# Pairing a Small Helical Binder with an Aromatic, Partly Charged Surface

How does a small protein hold a surface that is greasy in one place and polar in the next? This site sets that problem. Aromatic rings offer broad nonpolar faces, but an acidic side chain, histidines, serines and exposed backbone groups lie among them. A binder needs nonpolar side chains for the rings and polar ones for the rest, each in its proper place.

The target is a DUF1801 domain-containing protein from an Actinomycetes bacterium; the sequence may be one domain of it. The binder is a 70-residue helical miniprotein.

Target sequence: MTVIDDFLVGVKEPQRSVLLELRKVILEFIPDAEECISYNLPCFKVDGKGIAGFDAYKNHNSYFPFSGHVFQELTSELEGYTFTKGSLHFSKDECLPRDLVKRLIEVRLAQAF

Starting binder sequence: MTKEELQMLKNIYKANPEEYKKEYGKKIGEFTMEDIGILVEALAPGMSEKQREEFIKDFAKIYREFEDSQ

The structures and the binding outcomes below are all computed, and nothing here has been measured. Whether any of these designs really binds is unknown.

In the starting model, two binder helices and a loop meet the target. Binder Met33 lies against target Tyr39, Leu41, Phe64 and Phe66, while binder Ile36, Ile56 and Phe59 gather around Tyr39. Farther along the last helix, binder Arg64 forms a salt bridge with target Asp55 and hydrogen-bonds to the backbone of Ala56. Binder Glu67 touches Tyr57 and hydrogen-bonds to His60, Ser62, Ser87 and His89. Next to it, binder Asp68 hydrogen-bonds to the backbone of Lys58.

Each round applies one or two mutations to the running best. A favored variant becomes the new running best; otherwise the running best stays as it is.

## Serine 48 to threonine, glutamate 67 to leucine

Residue 48 is in a loop and residue 67 is in the last helix. What happens when the first gains a methyl group and the second trades its charge for a nonpolar side chain?

Result: The pair is favored by the calculation and becomes the running best. Glu67 gives up its hydrogen bonds to target His60, Ser62, Ser87 and His89. Leu67 lies against Tyr57, His60 and Phe64 instead, and its backbone hydrogen-bonds to His60. Perhaps a nonpolar side chain suits these rings better than a buried charge. Residue 48 has no steady target contact in either version, and its share is unknown.

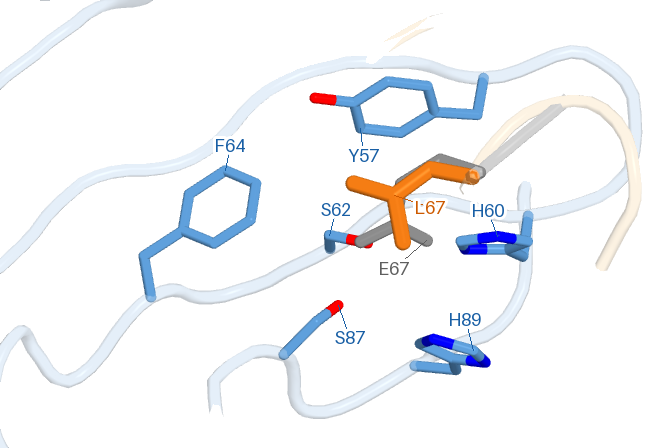
Glutamate 67 to leucine, with the old side chain gray, the new one orange and target residues including Tyr57, His60 and Phe64 blue. These views use one predicted model apiece and draw its polar contacts as dashes; a bond that most other predictions lack is treated as absent in the text.

## Phenylalanine 31 to histidine, glutamate 34 to histidine

Can two histidines serve at the edge of the interface, one in the loop and one at the start of helix 3?

Result: The double mutation is predicted to impair binding, and the running best stands. Residue 31 makes only a slight contact with target Gly86 before and after. At 34, a backbone-to-backbone hydrogen bond with target Phe66 disappears, and binder Thr32 loses its own hydrogen bond to the Phe66 backbone. The loss of this polar pairing may explain the result, though the two mutations cannot be separated.

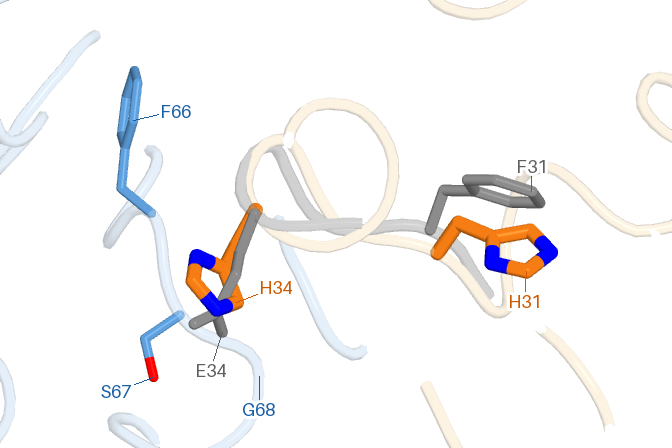
Phenylalanine 31 to histidine and glutamate 34 to histidine, near target Phe66, Ser67 and Gly68.

## Phenylalanine 59 to tyrosine, alanine 60 to phenylalanine

These neighbors sit in the last helix. Does a hydroxyl on one and a large ring on the other help?

Result: This variant is strongly disfavored by the calculation and is dropped. Phe59 rests on target Tyr39, but Tyr59 has no steady contact. The new Phe60 takes up Tyr39 itself, the binder shifts in the model, and Ile56 loses its hold on the same ring. A likely reason is size: the bulk of phenylalanine at 60 may displace its neighbors.

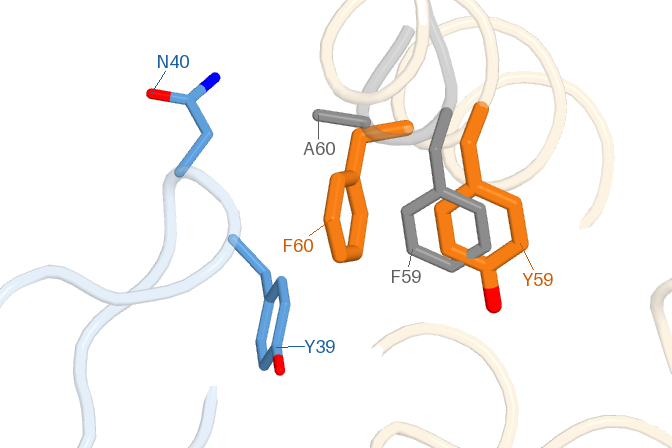
Phenylalanine 59 to tyrosine and alanine 60 to phenylalanine, near target Tyr39 and Asn40.

## Phenylalanine 66 to tryptophan, leucine 67 to isoleucine

Both replacements stay largely nonpolar. Is that enough to preserve this end of the last helix?

Result: No; the pair falls far behind the running best in silico. Phe66 contacts target Thr84, and Trp66 does not. Ile67 keeps Tyr57 and His60 but loses Phe64 and the backbone hydrogen bond. Hydrogen bonds from binder Thr32 and Glu34 to Phe66 vanish too, as does the contact of Gln70 with His89. Side-chain shape seems to matter here as well as polarity, but the blame cannot be divided.

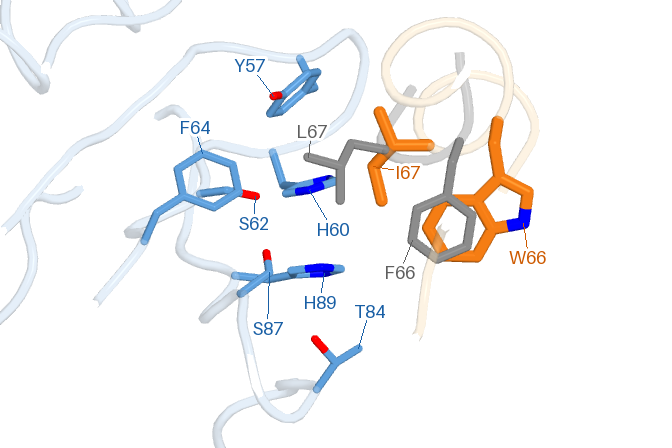
Phenylalanine 66 to tryptophan and leucine 67 to isoleucine, with target residues including Tyr57, Phe64 and Thr84.

## Lysine 27 to tyrosine, glutamate 41 to lysine

One mutation removes a positive charge from helix 2, and the other reverses a charge in helix 3. Can they matter to binding?

Result: Together they are predicted to improve binding, and they join the running best. Neither residue has a steady target contact before or after, so the contacts do not explain the gain.

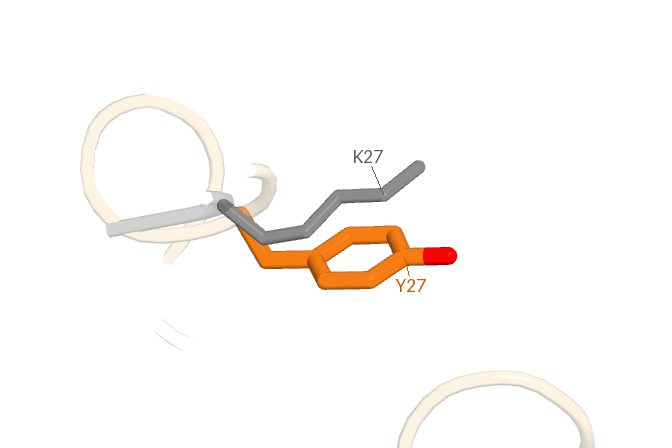
Lysine 27 to tyrosine, with no target residue close enough to be drawn.

## Leucine 43 to isoleucine, leucine 67 to glutamate

Glutamate returns to position 67, now alongside a subtle change of shape in helix 3. Does the newer background welcome it?

Result: The variant underperforms in silico and is set aside. Glu67 recovers its hydrogen bonds to target His60, Ser62, Ser87 and His89 but loses Phe64. As in the first round, more hydrogen bonds do not bring a better prediction, perhaps because a charge pays a price for leaving water. Residue 43 has no steady contact in either form, though its effect is not isolated.

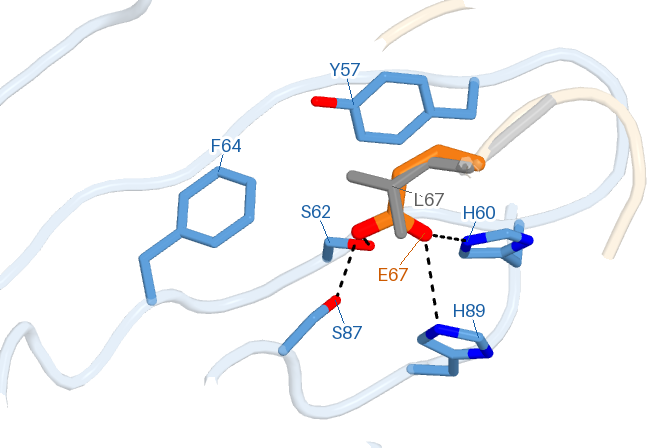
Leucine 67 to glutamate, with target residues including Tyr57, His60, Ser62, Ser87 and His89.

## Methionine 33 to tyrosine

Met33 sits in helix 3. Would an aromatic ring do its work?

Result: The mutation is strongly disfavored by the calculation. Methionine reaches target Tyr39, Leu41, Phe64 and Phe66 at once. With tyrosine, the model no longer places the binder reliably, so there are no new contacts to read. A bulkier, more polar side chain may not fit among these residues.

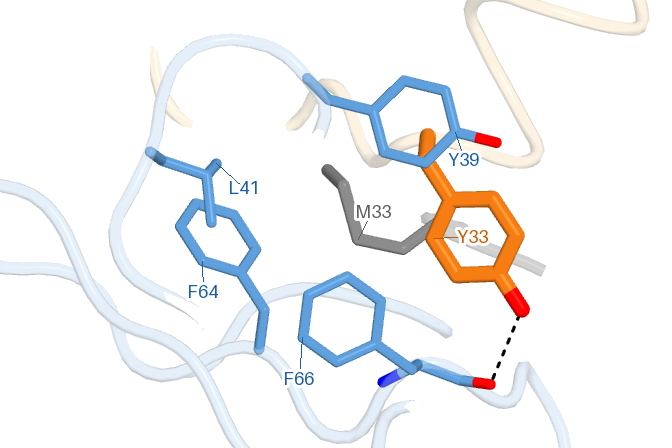
Methionine 33 to tyrosine, near target Tyr39, Leu41, Phe64 and Phe66.

## Methionine 33 to serine, leucine 67 to glutamate

What if position 33 becomes small and polar while 67 becomes charged?

Result: A large predicted loss follows, and the running best is unchanged. Two nonpolar contributions are replaced: Met33 against target Tyr39, Leu41, Phe64 and Phe66, and Leu67 against Tyr57, His60 and Phe64. The variant has no dependable modelled pose. Lost nonpolar contact is a plausible cause, but this pair does not show how much each mutation contributes.

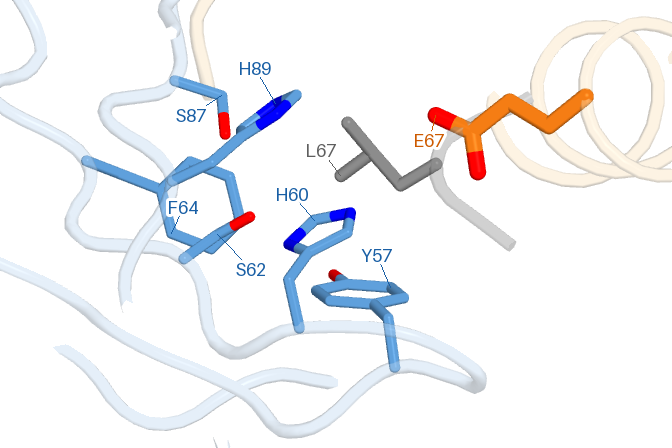
Leucine 67 to glutamate, laid onto the earlier design's pose, with target residues including Tyr57, His60 and Phe64.

## Phenylalanine 31 to glutamate

This single mutation puts a negative charge in the loop before helix 3. Is the loop tolerant?

Result: Far from it, by the calculation, which ranks the variant well below the running best. Phe31 only grazes target Gly86, and the variant's pose is too uncertain to compare. Replacing an aromatic side chain with a charged one is a drastic change, but so light a contact does not account for so large a drop.

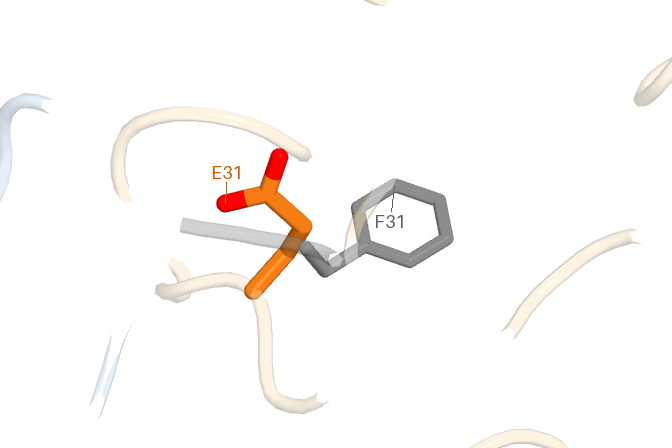
Phenylalanine 31 to glutamate, laid onto the earlier design's pose, with no target residue close enough to be drawn.

## Glutamate 30 to tryptophan, phenylalanine 31 to isoleucine

Here the end of helix 2 loses a charge and gains a large ring, while the adjoining loop residue loses its ring. Does the exchange pay?

Result: The pair is predicted to impair binding severely. The direct contacts hardly move: residue 30 still brushes target Lys85, and residue 31 still brushes Gly86. Nearby, Thr32 gains contact with Gly68 but loses its hydrogen bond to the Phe66 backbone, and Glu34 loses its backbone pairing with Phe66. Removing a negative charge beside a lysine may also hurt.

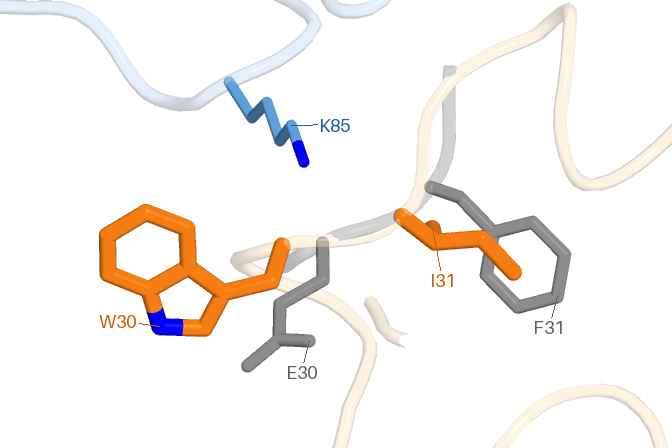
Glutamate 30 to tryptophan and phenylalanine 31 to isoleucine, near target Lys85.

## Isoleucine 36 to threonine, aspartate 68 to glutamate

One mutation adds polarity in helix 3; the other keeps the charge but lengthens the side chain in helix 4. Are these gentle changes?

Result: The calculation disfavors them heavily. In the running best, Ile36 rests on target Tyr39, and Asp68 touches Lys58 and hydrogen-bonds to its backbone. No reliable pose shows what replaces these contacts. Threonine's polarity against a ring and glutamate's extra length are both possible causes, and this round cannot choose between them.

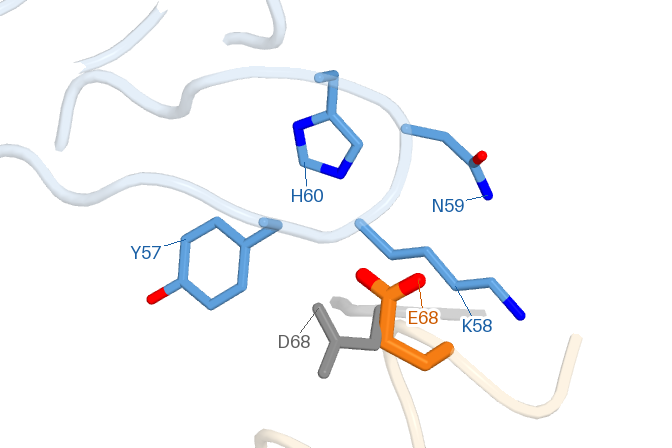
Aspartate 68 to glutamate, laid onto the earlier design's pose, near target Tyr57, Lys58, Asn59 and His60.

## Leucine 67 to alanine

This mutation stands alone. Is a small nonpolar side chain sufficient at 67?

Result: It is not, according to the prediction, which falls steeply. Ala67 keeps target Tyr57 but loses His60, Phe64 and the backbone hydrogen bond. Elsewhere, Phe66 leaves Thr84, Gln70 leaves His89, and Thr32 loses its hydrogen bond to Phe66; a new contact between binder Tyr63 and Tyr57 does not compensate. Alanine is probably too small to cover this surface.

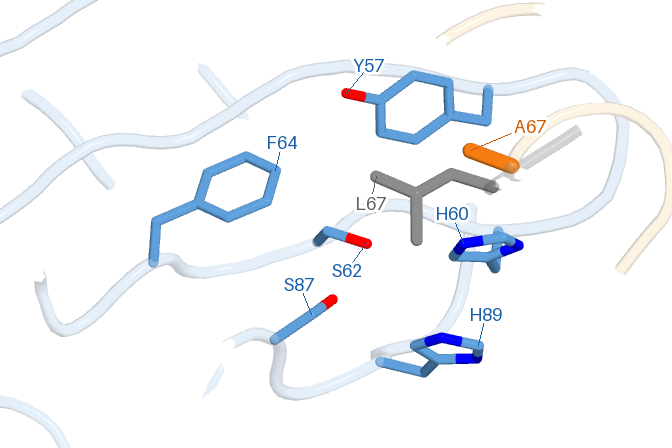
Leucine 67 to alanine, with target residues including Tyr57, His60 and Phe64.

## Phenylalanine 66 to valine, leucine 67 to threonine

Now both neighbors shrink, and one becomes more polar. What remains of their contacts?

Result: Very little, and the variant greatly underperforms in silico. Val66 has no steady contact in place of Phe66's touch on target Thr84. Thr67 keeps Tyr57 but not His60 or Phe64. Thr32 and Glu34 also lose their hydrogen bonds to Phe66. Reduced size is a reasonable explanation, shared between two mutations.

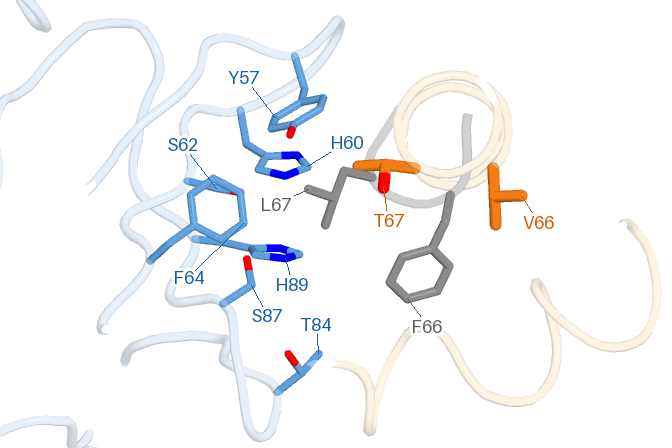
Phenylalanine 66 to valine and leucine 67 to threonine, with target residues including Tyr57, Phe64 and Thr84.

## Tyrosine 24 to methionine

Tyr24 is in helix 2. Does exchanging its ring for a flexible nonpolar side chain register at all?

Result: It does: the mutation is favored by the calculation and enters the running best. Residue 24 has no steady target contact before or after, so the interface offers no explanation.

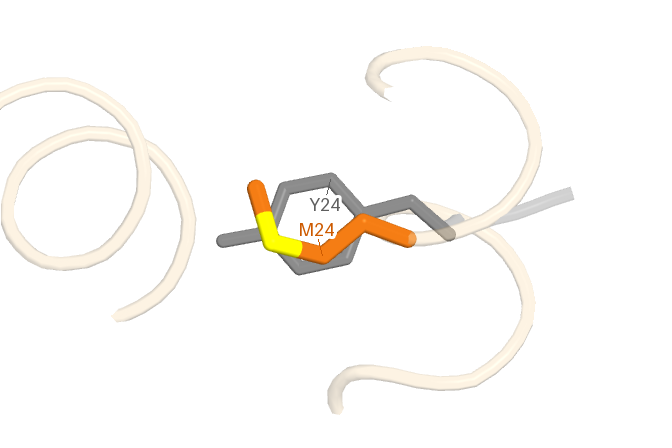
Tyrosine 24 to methionine, with no target residue close enough to be drawn.

## Glutamate 30 to isoleucine

What does position 30 do when it alone loses its charge?

Result: The single mutation is predicted to impair binding by a wide margin. Glu30 makes only a light contact with target Lys85, and no trustworthy pose exists for the isoleucine variant. Loss of a negative charge near a positive one fits both replacements tried here, although the slight contact leaves the size of the effect unexplained.

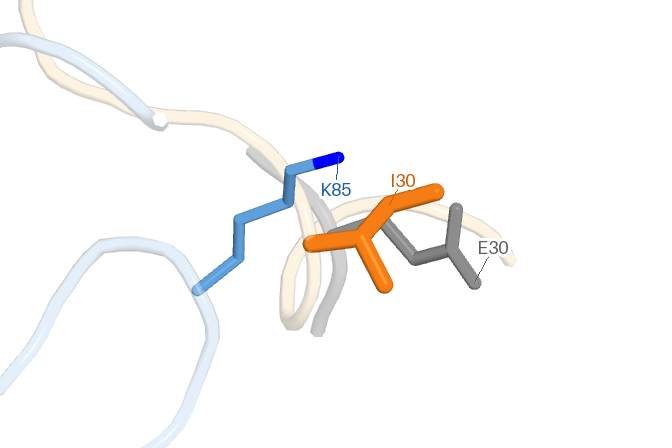
Glutamate 30 to isoleucine, laid onto the earlier design's pose, near target Lys85.

## Tyrosine 63 to valine, aspartate 68 to glutamate

The longer acid returns at 68, this time with a smaller residue at 63. Does the new partner change the picture?

Result: This combination is also strongly disfavored by the calculation. Tyr63 lies against target Phe64, while Asp68 holds Lys58 and its backbone, and Asp68's own backbone hydrogen-bonds to Asn59. The variant's pose is not dependable. Losing an aromatic ring beside Phe64 may contribute, but so may the longer acid.

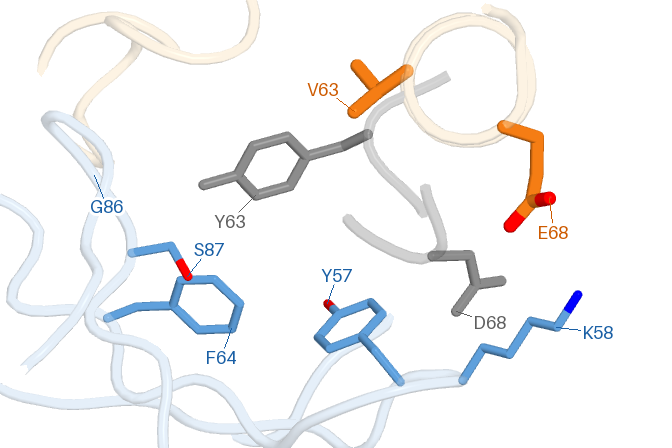
Tyrosine 63 to valine and aspartate 68 to glutamate, laid onto the earlier design's pose, with target residues including Lys58 and Phe64.

## Glycine 37 to phenylalanine, phenylalanine 66 to histidine

One ring is added in helix 3, and another is exchanged for a more polar one in helix 4. Do they balance?

Result: They do not; the pair is predicted to be much worse than the running best. Phe37 gains no more than glycine's faint contact with target Tyr39, and Phe59 loses that ring. His66 lacks Phe66's contact with Thr84. Tyr63 picks up Leu41, without rescuing the prediction. The bulk added at 37 may crowd the Tyr39 area.

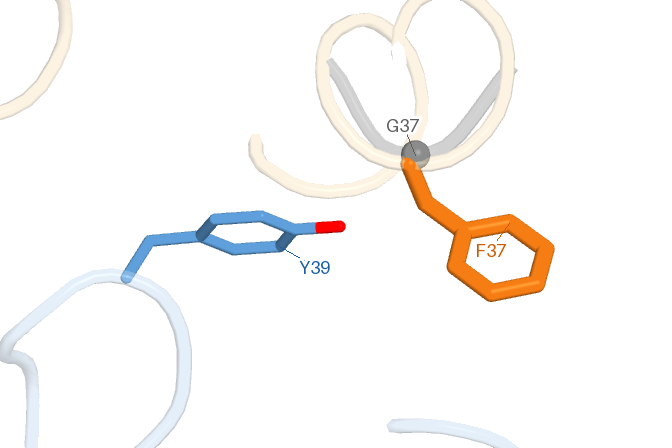
Glycine 37 to phenylalanine, near target Tyr39.

## Leucine 67 to tyrosine, aspartate 68 to isoleucine

Position 67 receives a ring, and 68 loses its charge. Could aromatic contact make up for lost polarity?

Result: The calculation disfavors this exchange by a large margin. Leu67 rests on target Tyr57 and Phe64, and Asp68 supplies the hydrogen bond to the Lys58 backbone. Isoleucine's side chain cannot make that bond, which is a likely part of the loss. Tyrosine's part is unresolved, since the pose is unreliable.

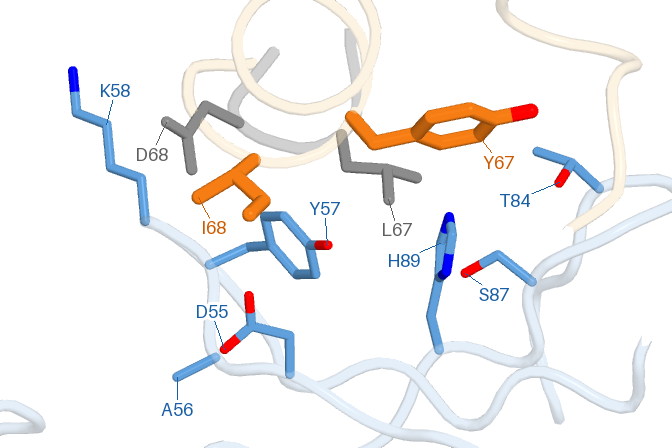
Leucine 67 to tyrosine and aspartate 68 to isoleucine, laid onto the earlier design's pose, with target residues including Asp55, Tyr57 and Lys58.

## Arginine 64 to isoleucine

Arg64 carries a positive charge in the last helix. Can a nonpolar side chain stand in?

Result: The mutation is predicted to impair binding greatly. Arginine forms a salt bridge with target Asp55, hydrogen-bonds to the Ala56 backbone and lies against Tyr57. Isoleucine has no charge to offer Asp55, the most likely reason for the drop, though no reliable pose shows the new arrangement.

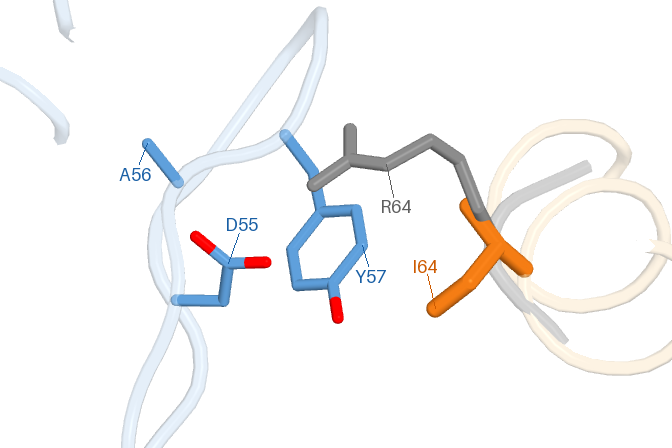
Arginine 64 to isoleucine, laid onto the earlier design's pose, near target Asp55, Ala56 and Tyr57.

## The final design

The overall best is the running best formed by tyrosine 24 to methionine, which also carries threonine 48, leucine 67, tyrosine 27 and lysine 41. It is predicted to be far better than the starting design, with a confidently modelled interface.

Final binder sequence: MTKEELQMLKNIYKANPEEYKKEMGKYIGEFTMEDIGILVKALAPGMTEKQREEFIKDFAKIYREFLDSQ

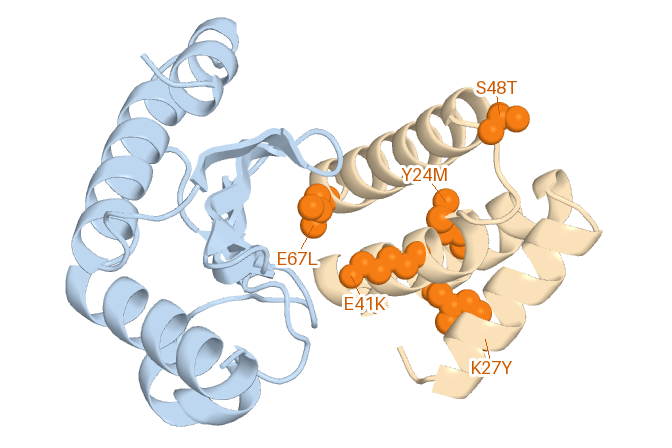
The whole final complex, with the target pale blue, the binder pale orange and the side chains that differ from the start shown as orange spheres.

## What this target wants from a binder

The predictions favor a nonpolar cluster around target Tyr39, supplied by Met33, Ile36, Ile56 and Phe59. Position 33 is the clearest case: tyrosine fails there in silico on its own, and serine does so in company. Threonine at 36 and tyrosine at 59 were tried only in pairs, and Ile56 was never changed. Added bulk at 37 or 60 looks unwise, with the same caution about paired mutations.

At 67, beside target Tyr57 and Phe64, the predictions favor leucine over every alternative tried. Alanine alone is strongly disfavored; glutamate, isoleucine, threonine and tyrosine also lose, though with other mutations present. Phenylalanine at 66 outperforms tryptophan, valine and histidine, again only in paired tests.

Polar groups belong where they have partners. Arginine at 64 answers target Asp55, and isoleucine there is disfavored. Aspartate at 68 serves the Lys58 backbone; glutamate and isoleucine fare badly, but never alone. Glutamate at 30, near Lys85, is better kept than replaced by isoleucine. Phenylalanine at 31 should not become glutamate, and the hydrogen bonds of Thr32 and Glu34 to Phe66 seem worth preserving.

Finally, contacts are not the whole account. The mutations at 24, and at 27 and 41 together, are predicted to help without touching the target, for reasons the interface does not reveal.